User: The target is the U6 snRNA-associated Sm-like protein LSm3 from Hanseniaspora.

Target sequence: MSNNHTLDKKKNDLVPLDTLRLNLDMPVTVKLRDCRELRGTLQAFDNHCNLVLSDCVETVFKINDETDKIEILESNESEMLVVRGDNVLLLTT

Starting nanobody, numbered sequentially: DVQLQASGGGSVQAGGSLRLSCVASQNISSFTVIGWYRQVPGSQRERVALIFNGAINYAGSVEGRFTISRDNAKNSIYLQMNNLKPEDSAVYYCRAIDSNDYWGQGTQVTVSS

Here is the predicted structure of the unmutated complex.
């Protein structure tokens, strides 16, 4: 809940964009909604928090149906990935 | 296959200005990411400025001094470099990304104190 103004709130929240700006050129880990994790360097972002990552390692997880443990299904490398902001659960550094 | 032709490099004294140009062989509005990187011998290429979905992302070391722009009609992107410092000396590469990742051949910028 953001109540700084009762009149007119900007569509983009400067706090999330400032956080992304502080992490430009930094290694980041991005957890995605579809059981994937990306580790790469933050190269760019836009006003919708879509991301551009470079030198990425993508890890795909699955849950083992018999043990309920998380297993690594595969690991992929990419020089550059564009990540949709609506697929991002969490970004950590 | 996309071709990127960079130009505009040269030698200047510290405090000077240069304008780099990069002409693409196809419509630049089709690229998700376009911009400039630079490389000093012995180091990795580093981001200078990118345009991503209309948003501009500068490296902190150049913000306020460099301005990236584009001209879709000329299939060109530009980097206006003001108040140049010796640490800006590098080969500058333009880059364009859609489903593929394309690099220009580079143009040397040398800033003397």
């Amino acid at each position: 809940m953001s109540n700084n103004h009762t009149l007119d709130k900007k569509k983009n929240d400067l706090v999330p964009l400032d956080t992304l700006r502080l992490n430009l050129d930094m290694p980041v880990t991005v957890k995605l909604r579809d059981c994937r994790e990306l580790r790469g360097t933050l190269q760019a972002f836009d006003n919708h928090c879509n991301l551009v990552l470079s030198d990425c390692v993508e890890t795909v997880f699955k849950i083992n149906d018999e043990t309920d443990k998380i297993e690594i299904l595969e690991s992929n490398e990419s020089e550059m990935l564009v990540v949709r902001g609506d697929n991002v659960l969490l970004l950590t550094t | 296959d996309v071709q990127l032709q960079a130009s505009g490099g040269g030698s200047v004294q510290a405090g000077g200005s240069l304008r780099l140009s990069c002409v693409a062989s196809q419509n630049i509005s089709s690229f998700t990411v376009i911009g400039w990187y630079r490389q000093v011998p012995g180091s990795q290429r580093e981001r200078v400025a990118l345009i991503f979905n209309g948003a501009i992302n500068y490296a902190g070391s150049v913000e306020g001094r460099f301005t990236i722009s584009r001209d879709n009609a000329k299939n060109s992107i530009y980097l206006q470099m003001n108040n140049l410092k010796p640490e800006d000396s590098a080969v500058y590469y333009c880059r364009a990304i859609d489903s593929n990742d394309y690099w220009g051949q580079g143009t040397q910028v040398t800033v003397s104190s």

Advisor: All structures and binding effects here come from computation, and none has been measured.

User: Do the binder substitutions F52Y and A59N leave predicted binding unchanged?

Advisor: No, it drops sharply. In CDR2, the binder's Phe52 lies against the target's Ala44, Phe45, Asp46, Asn50, Leu51, Val52 and Val82, while its Ala59 only grazes Asp25. The mutant cannot be placed reliably. Tyrosine's hydroxyl may not suit that largely nonpolar patch, though Asn59 could contribute.

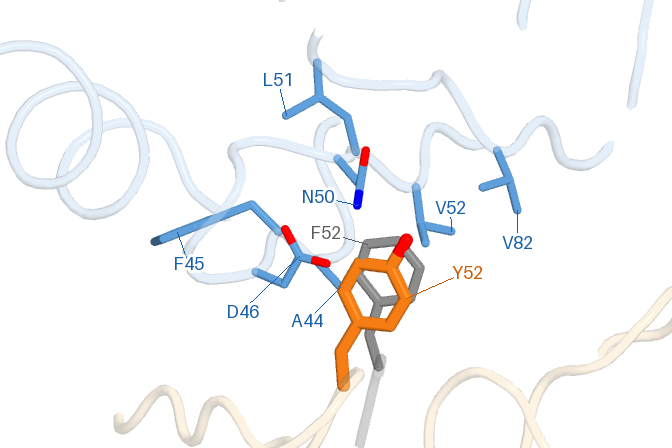
F52Y, with the old side chain gray, the new one orange and target residues, including Phe45, Val52 and Val82, blue. Throughout, dashed lines are the polar contacts of just the one model drawn; the text goes by what most predictions agree on, which may be fewer bonds.

User: Is the A55V, D101Y mutant worth pursuing?

Advisor: Not for binding, which is predicted to stay about level. Val55 rests on the target's Asp46, as alanine does. In CDR3, Tyr101 removes a negative charge near the target's Glu79, touches Met80 and hydrogen-bonds to its backbone. These contacts look helpful and don't explain the flat result.

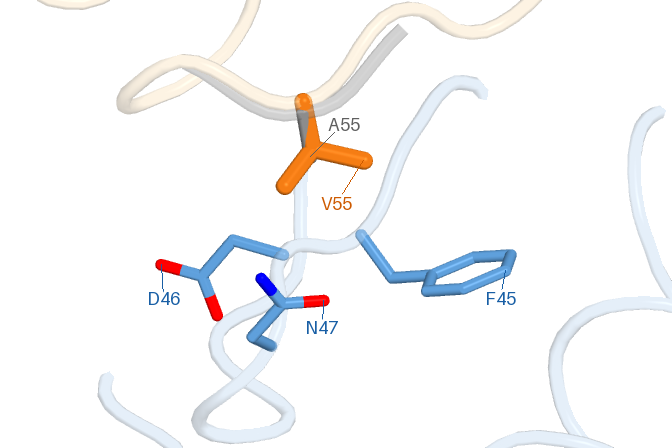
A55V beside the target's Phe45, Asp46 and Asn47.

User: Does N53S with Y58F enhance affinity over the best design so far?

Advisor: No, predicted affinity is comparable. The binder's Ser53 still touches the target's Asp46 but lacks asparagine's hydrogen bond, suggesting that bond is dispensable here. Binder position 58 only brushes the target's Leu24 with either ring.

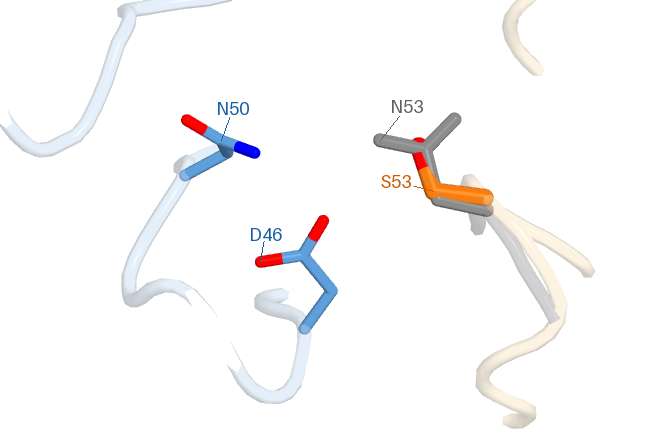
N53S near the target's Asp46 and Asn50.

User: Is V33Y with A55H expected to enhance or reduce affinity?

Advisor: It is expected to reduce it. The binder's Val33, in CDR1, just reaches the target's Val52, and its Ala55 sits against Asp46. Both replacements are bulkier and may crowd the interface, but no dependable binding position emerges to check this.

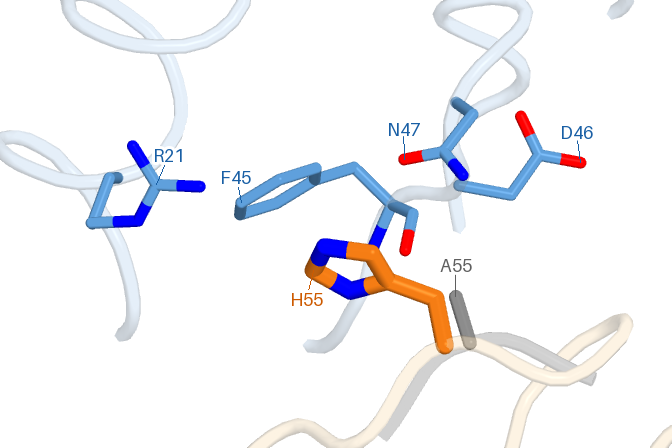
A55H near the target's Phe45, Asp46 and Asn47.

User: Do N57W and D101E leave predicted binding as it is?

Advisor: No, it falls steeply, and the complex becomes uncertain. The binder's Asn57 touches the target's Ala44 and hydrogen-bonds to the Phe45 backbone, an arrangement a large indole probably cannot copy. Glu101 also retains the charge that may repel the target's Glu79.

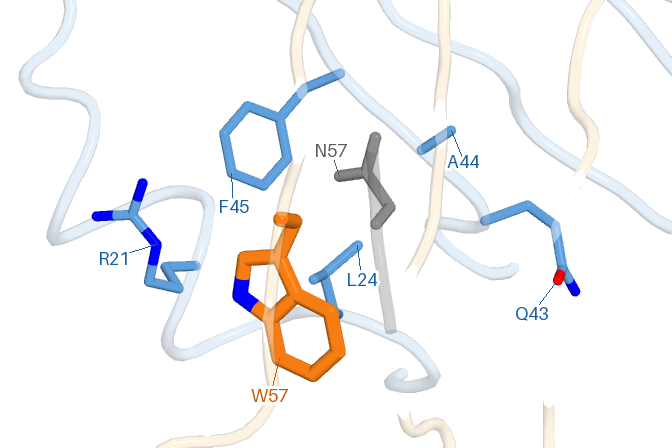
N57W beside the target's Gln43, Ala44 and Phe45.

User: Is L50G with F52L worth pursuing?

Advisor: No, it is predicted to bind far worse, with no convincing placement. Glycine removes the binder side chain that skims the target's Gln43 and Ala44, and leucine replaces the broad Phe52 ring. Together they may leave too little nonpolar surface.

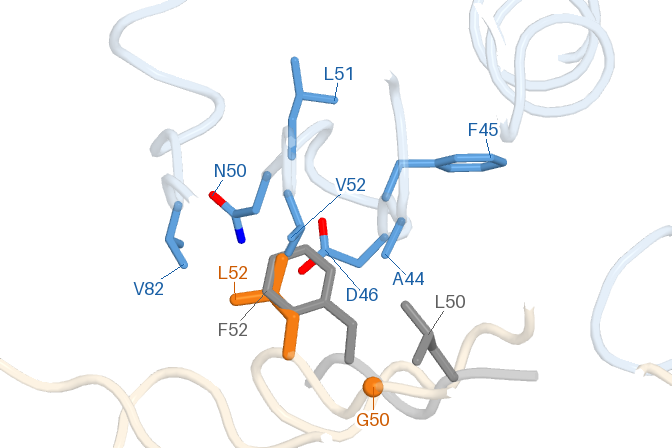
F52L and L50G, with the target's Ala44, Phe45 and Val52.

User: Does T32W with F52N show enhanced affinity?

Advisor: No, computed affinity is similar, but the binder docks differently. Its Thr32 originally touches the target's Val82. Trp32 instead meets Cys35, Arg36, Phe61 and Ile70 and hydrogen-bonds to the target's Leu32 backbone, while Asn52 makes no lasting contact. The tie therefore doesn't show that the original site tolerates asparagine.

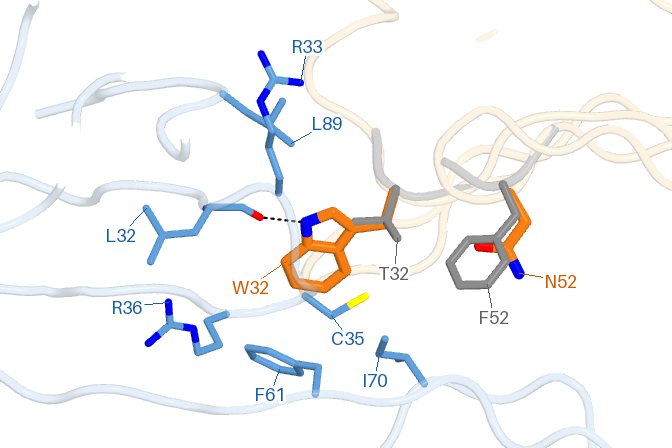
F52N and T32W near the target's Leu32, Arg36 and Phe61, with the old binder laid onto the new pose.

User: Should A55V with I97Y enhance or reduce affinity?

Advisor: It is expected to enhance it, making this the best design so far. Val55 keeps the contact with the target's Asp46. In CDR3, Ile97 touches only the target's Met80, whereas Tyr97 also reaches Val82 and hydrogen-bonds to the Met80 backbone. Wider coverage of these hydrophobic residues plausibly helps, though neither substitution is tested alone. Both carry forward.

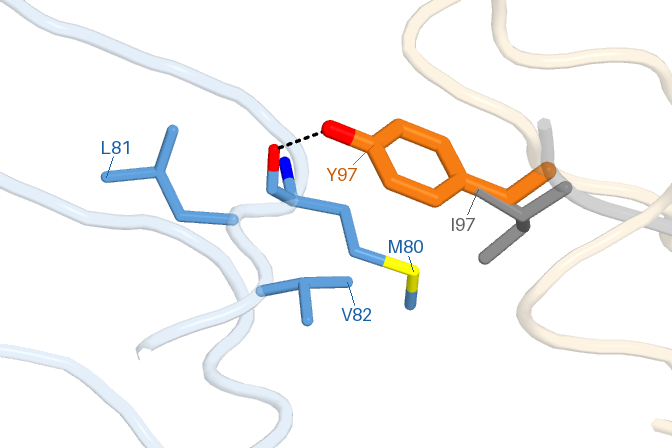
I97Y beside the target's Met80, Leu81 and Val82.

User: Do L50R and F52D leave predicted binding unchanged?

Advisor: No, it plunges, and no clear complex forms in the prediction. The binder's Leu50, now against the target's Gln43, and its Phe52 both become charged. Burying charges is costly, and Asp52 might also repel the target's Asp46.

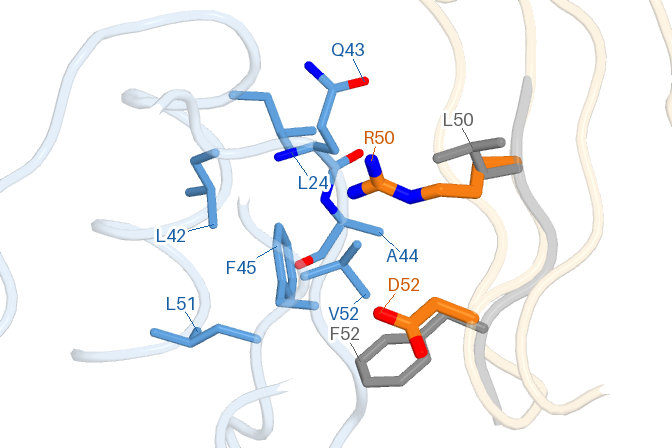
F52D and L50R laid onto the earlier design's pose, near the target's Gln43, Phe45 and Val52.

User: Is F52W with N53D worth following up?

Advisor: No, predicted binding is much weaker and the docking is unresolved. Tryptophan may be too large for Phe52's place, and Asp53 replaces a hydrogen-bond donor to the target's Asp46 with a like charge. Either could be responsible.

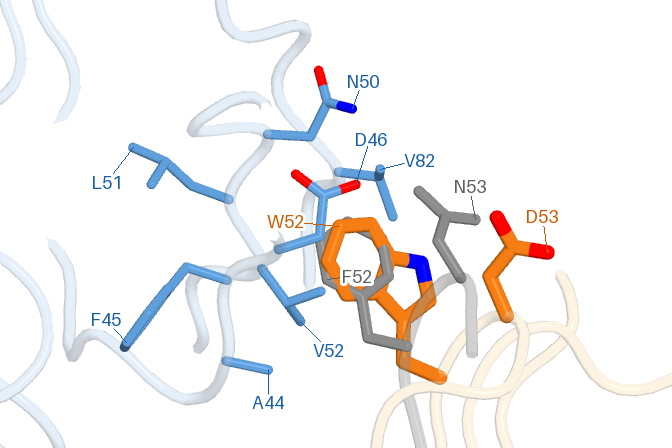
F52W and N53D, with the target's Phe45, Asp46 and Val52.

User: Does L50Q with Y97F improve on the best design so far?

Advisor: No, predicted affinity is greatly diminished, with no trustworthy arrangement of the chains. Gln50 puts a polar group where leucine meets the target's Gln43, and Phe97 lacks the hydroxyl that can bond to the Met80 backbone. Their effects cannot be separated.

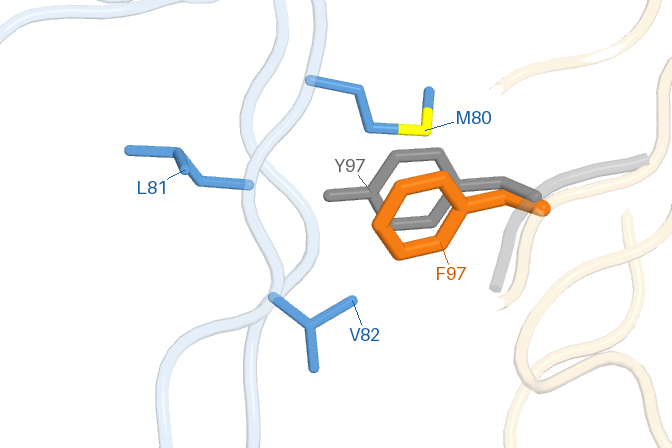
Y97F laid onto the earlier design's pose, beside the target's Met80, Leu81 and Val82.

User: Are N53H and D101N expected to raise or lower affinity?

Advisor: They are expected to raise it, and both join the best design so far. His53 preserves the contact and hydrogen bond with the target's Asp46. Neutral Asn101 touches and hydrogen-bonds to the target's Glu79, which also gains a salt bridge from the binder's Arg95 and a hydrogen bond from its Trp103. Relieving repulsion may let CDR3 engage Glu79, although histidine could share the credit.

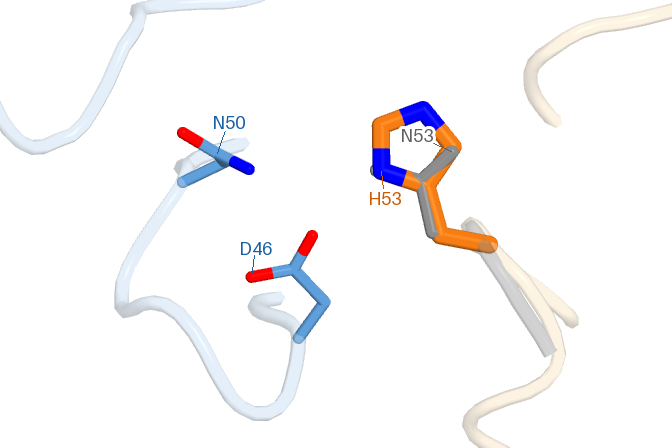
N53H near the target's Asp46 and Asn50.

User: Is predicted binding unchanged by H53Y and R95I?

Advisor: No, it declines greatly. Tyr53 touches the target's Asp46 and Asn50 but loses the hydrogen bond. Ile95 gives up arginine's salt bridge to Glu79 and its contact with Met80. The binder's Thr32 picks up the target's Val82, apparently too little to compensate.

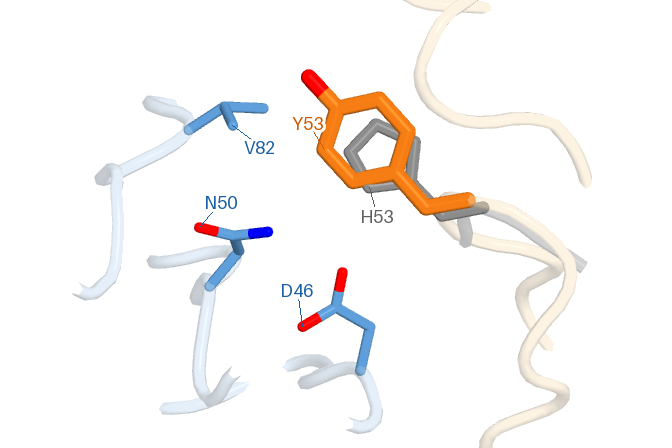
H53Y with the target's Asp46, Asn50 and Val82.

User: Is F52Q with N101D worth pursuing?

Advisor: No, it is modelled as binding far worse, without a settled position. Gln52 replaces the central ring with a flexible polar chain, and Asp101 restores the negative charge where asparagine bonds to the target's Glu79. Both plausibly hurt.

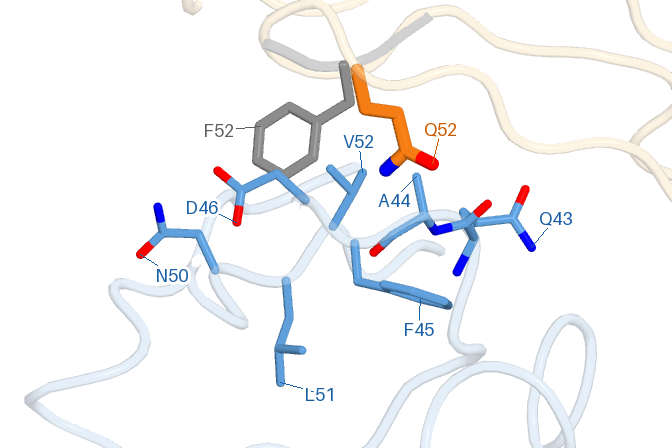
F52Q laid onto the earlier design's pose, near the target's Phe45, Asp46 and Val52.

User: Does F52I with Y97M show enhanced affinity?

Advisor: No, predicted affinity is much lower. Ile52 loses the target's Ala44, Leu51 and Val82. Met97 touches Met80, Leu81 and Val82 but drops the backbone hydrogen bond. The binder's Thr32 and Leu50 gain contacts, while its Val33, Tyr37 and Asn101 lose some. Hydrophobicity alone seems insufficient without the right shape.

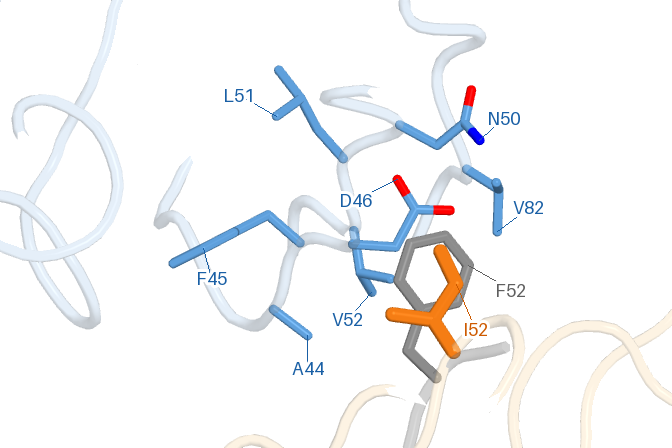
F52I among the target's Phe45, Asp46, Asn50 and Val52.

User: Should F52V with N101S enhance or reduce affinity?

Advisor: It is expected to reduce it greatly. The binder's Val52 retains only the target's Phe45, Asp46 and Val52, probably underfilling the site, and Ser101 hardly reaches Glu79. The binder's Leu50 gains Ala44, but its Tyr37 stops packing against Gln43 and its Trp103 loses the bond to Glu79.

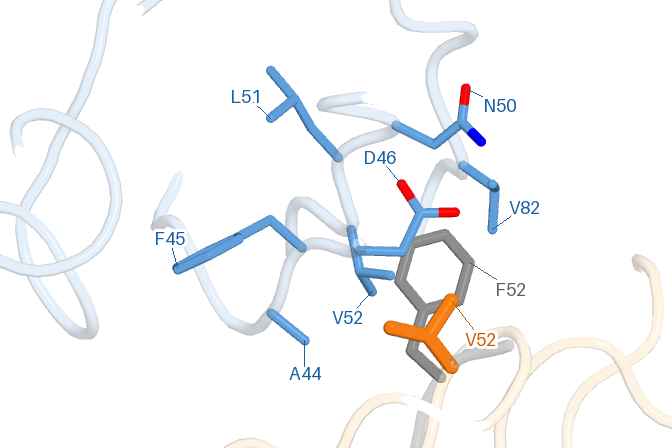
F52V with the target's Phe45, Asp46 and Val52.

User: Do Y97W and N101S leave predicted binding unchanged?

Advisor: No, it goes up, and both are kept. Trp97 covers the target's Met80 and Val82 without tyrosine's hydrogen bond. Ser101 again only grazes Glu79, and the same Tyr37 and Trp103 contacts disappear. The contacts don't explain the gain, though the larger ring may fit better. Since this mutant also carries serine, the previous loss more likely reflects F52V.

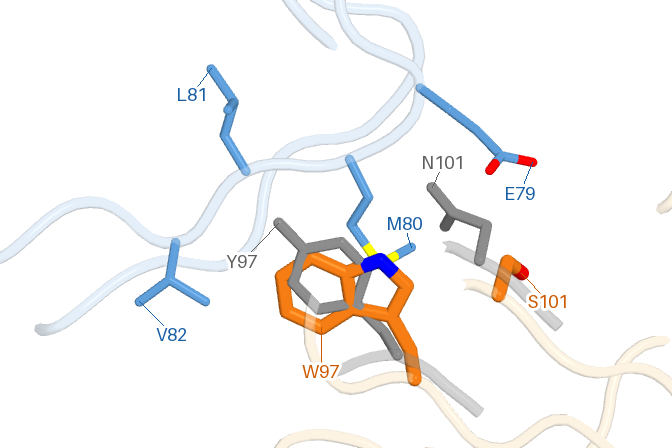
Y97W and N101S beside the target's Glu79, Met80 and Val82.

User: Which design is best overall?

Advisor: That last mutant, carrying N53H, A55V, I97W and D101S relative to the start. It is predicted to bind far better than the starting nanobody, with moderate confidence in the interface.

Final sequence: DVQLQASGGGSVQAGGSLRLSCVASQNISSFTVIGWYRQVPGSQRERVALIFHGVINYAGSVEGRFTISRDNAKNSIYLQMNNLKPEDSAVYYCRAWDSNSYWGQGTQVTVSS

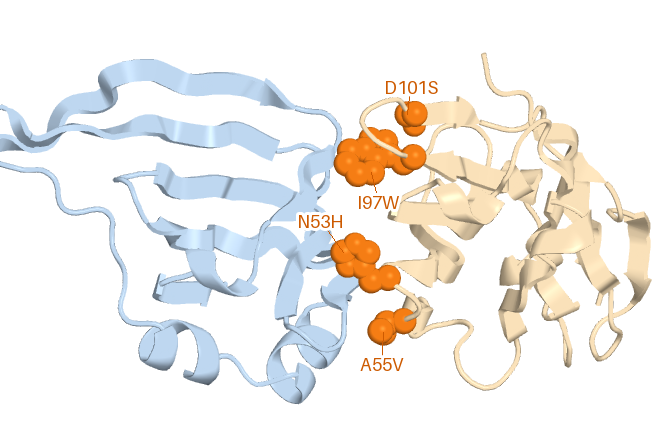
The final complex, with the target pale blue, the binder pale orange and side chains that differ from the start as orange spheres.

User: What does this target want from a binder?

Advisor: The predictions favor phenylalanine at binder position 52, spread across the target's strands around Phe45 and Val52. Every mutant replacing it fares far worse or docks differently, although each carries a second substitution. They also favor a large aromatic at 97 over the target's Met80 and Val82, Arg95 paired with the target's Glu79, and a neutral polar residue at 101.

Against the target's Asp46, the best design has His53 as a hydrogen-bond partner and a compact Val55. It retains Leu50 against the target's Gln43 and Asn57 bonded to the Phe45 backbone. Two framework residues, never varied, add support: Tyr37 hydrogen-bonds to the target's Gln43, and Arg47 bonds to that residue's backbone and forms a salt bridge with Asp25.

With the caution that substitutions come in pairs, the predictions disfavor acidic residues facing the target's Asp46 or Glu79, bulky rings at binder positions 33, 55 and 57, and replacing Leu50 with glycine or a polar or charged residue.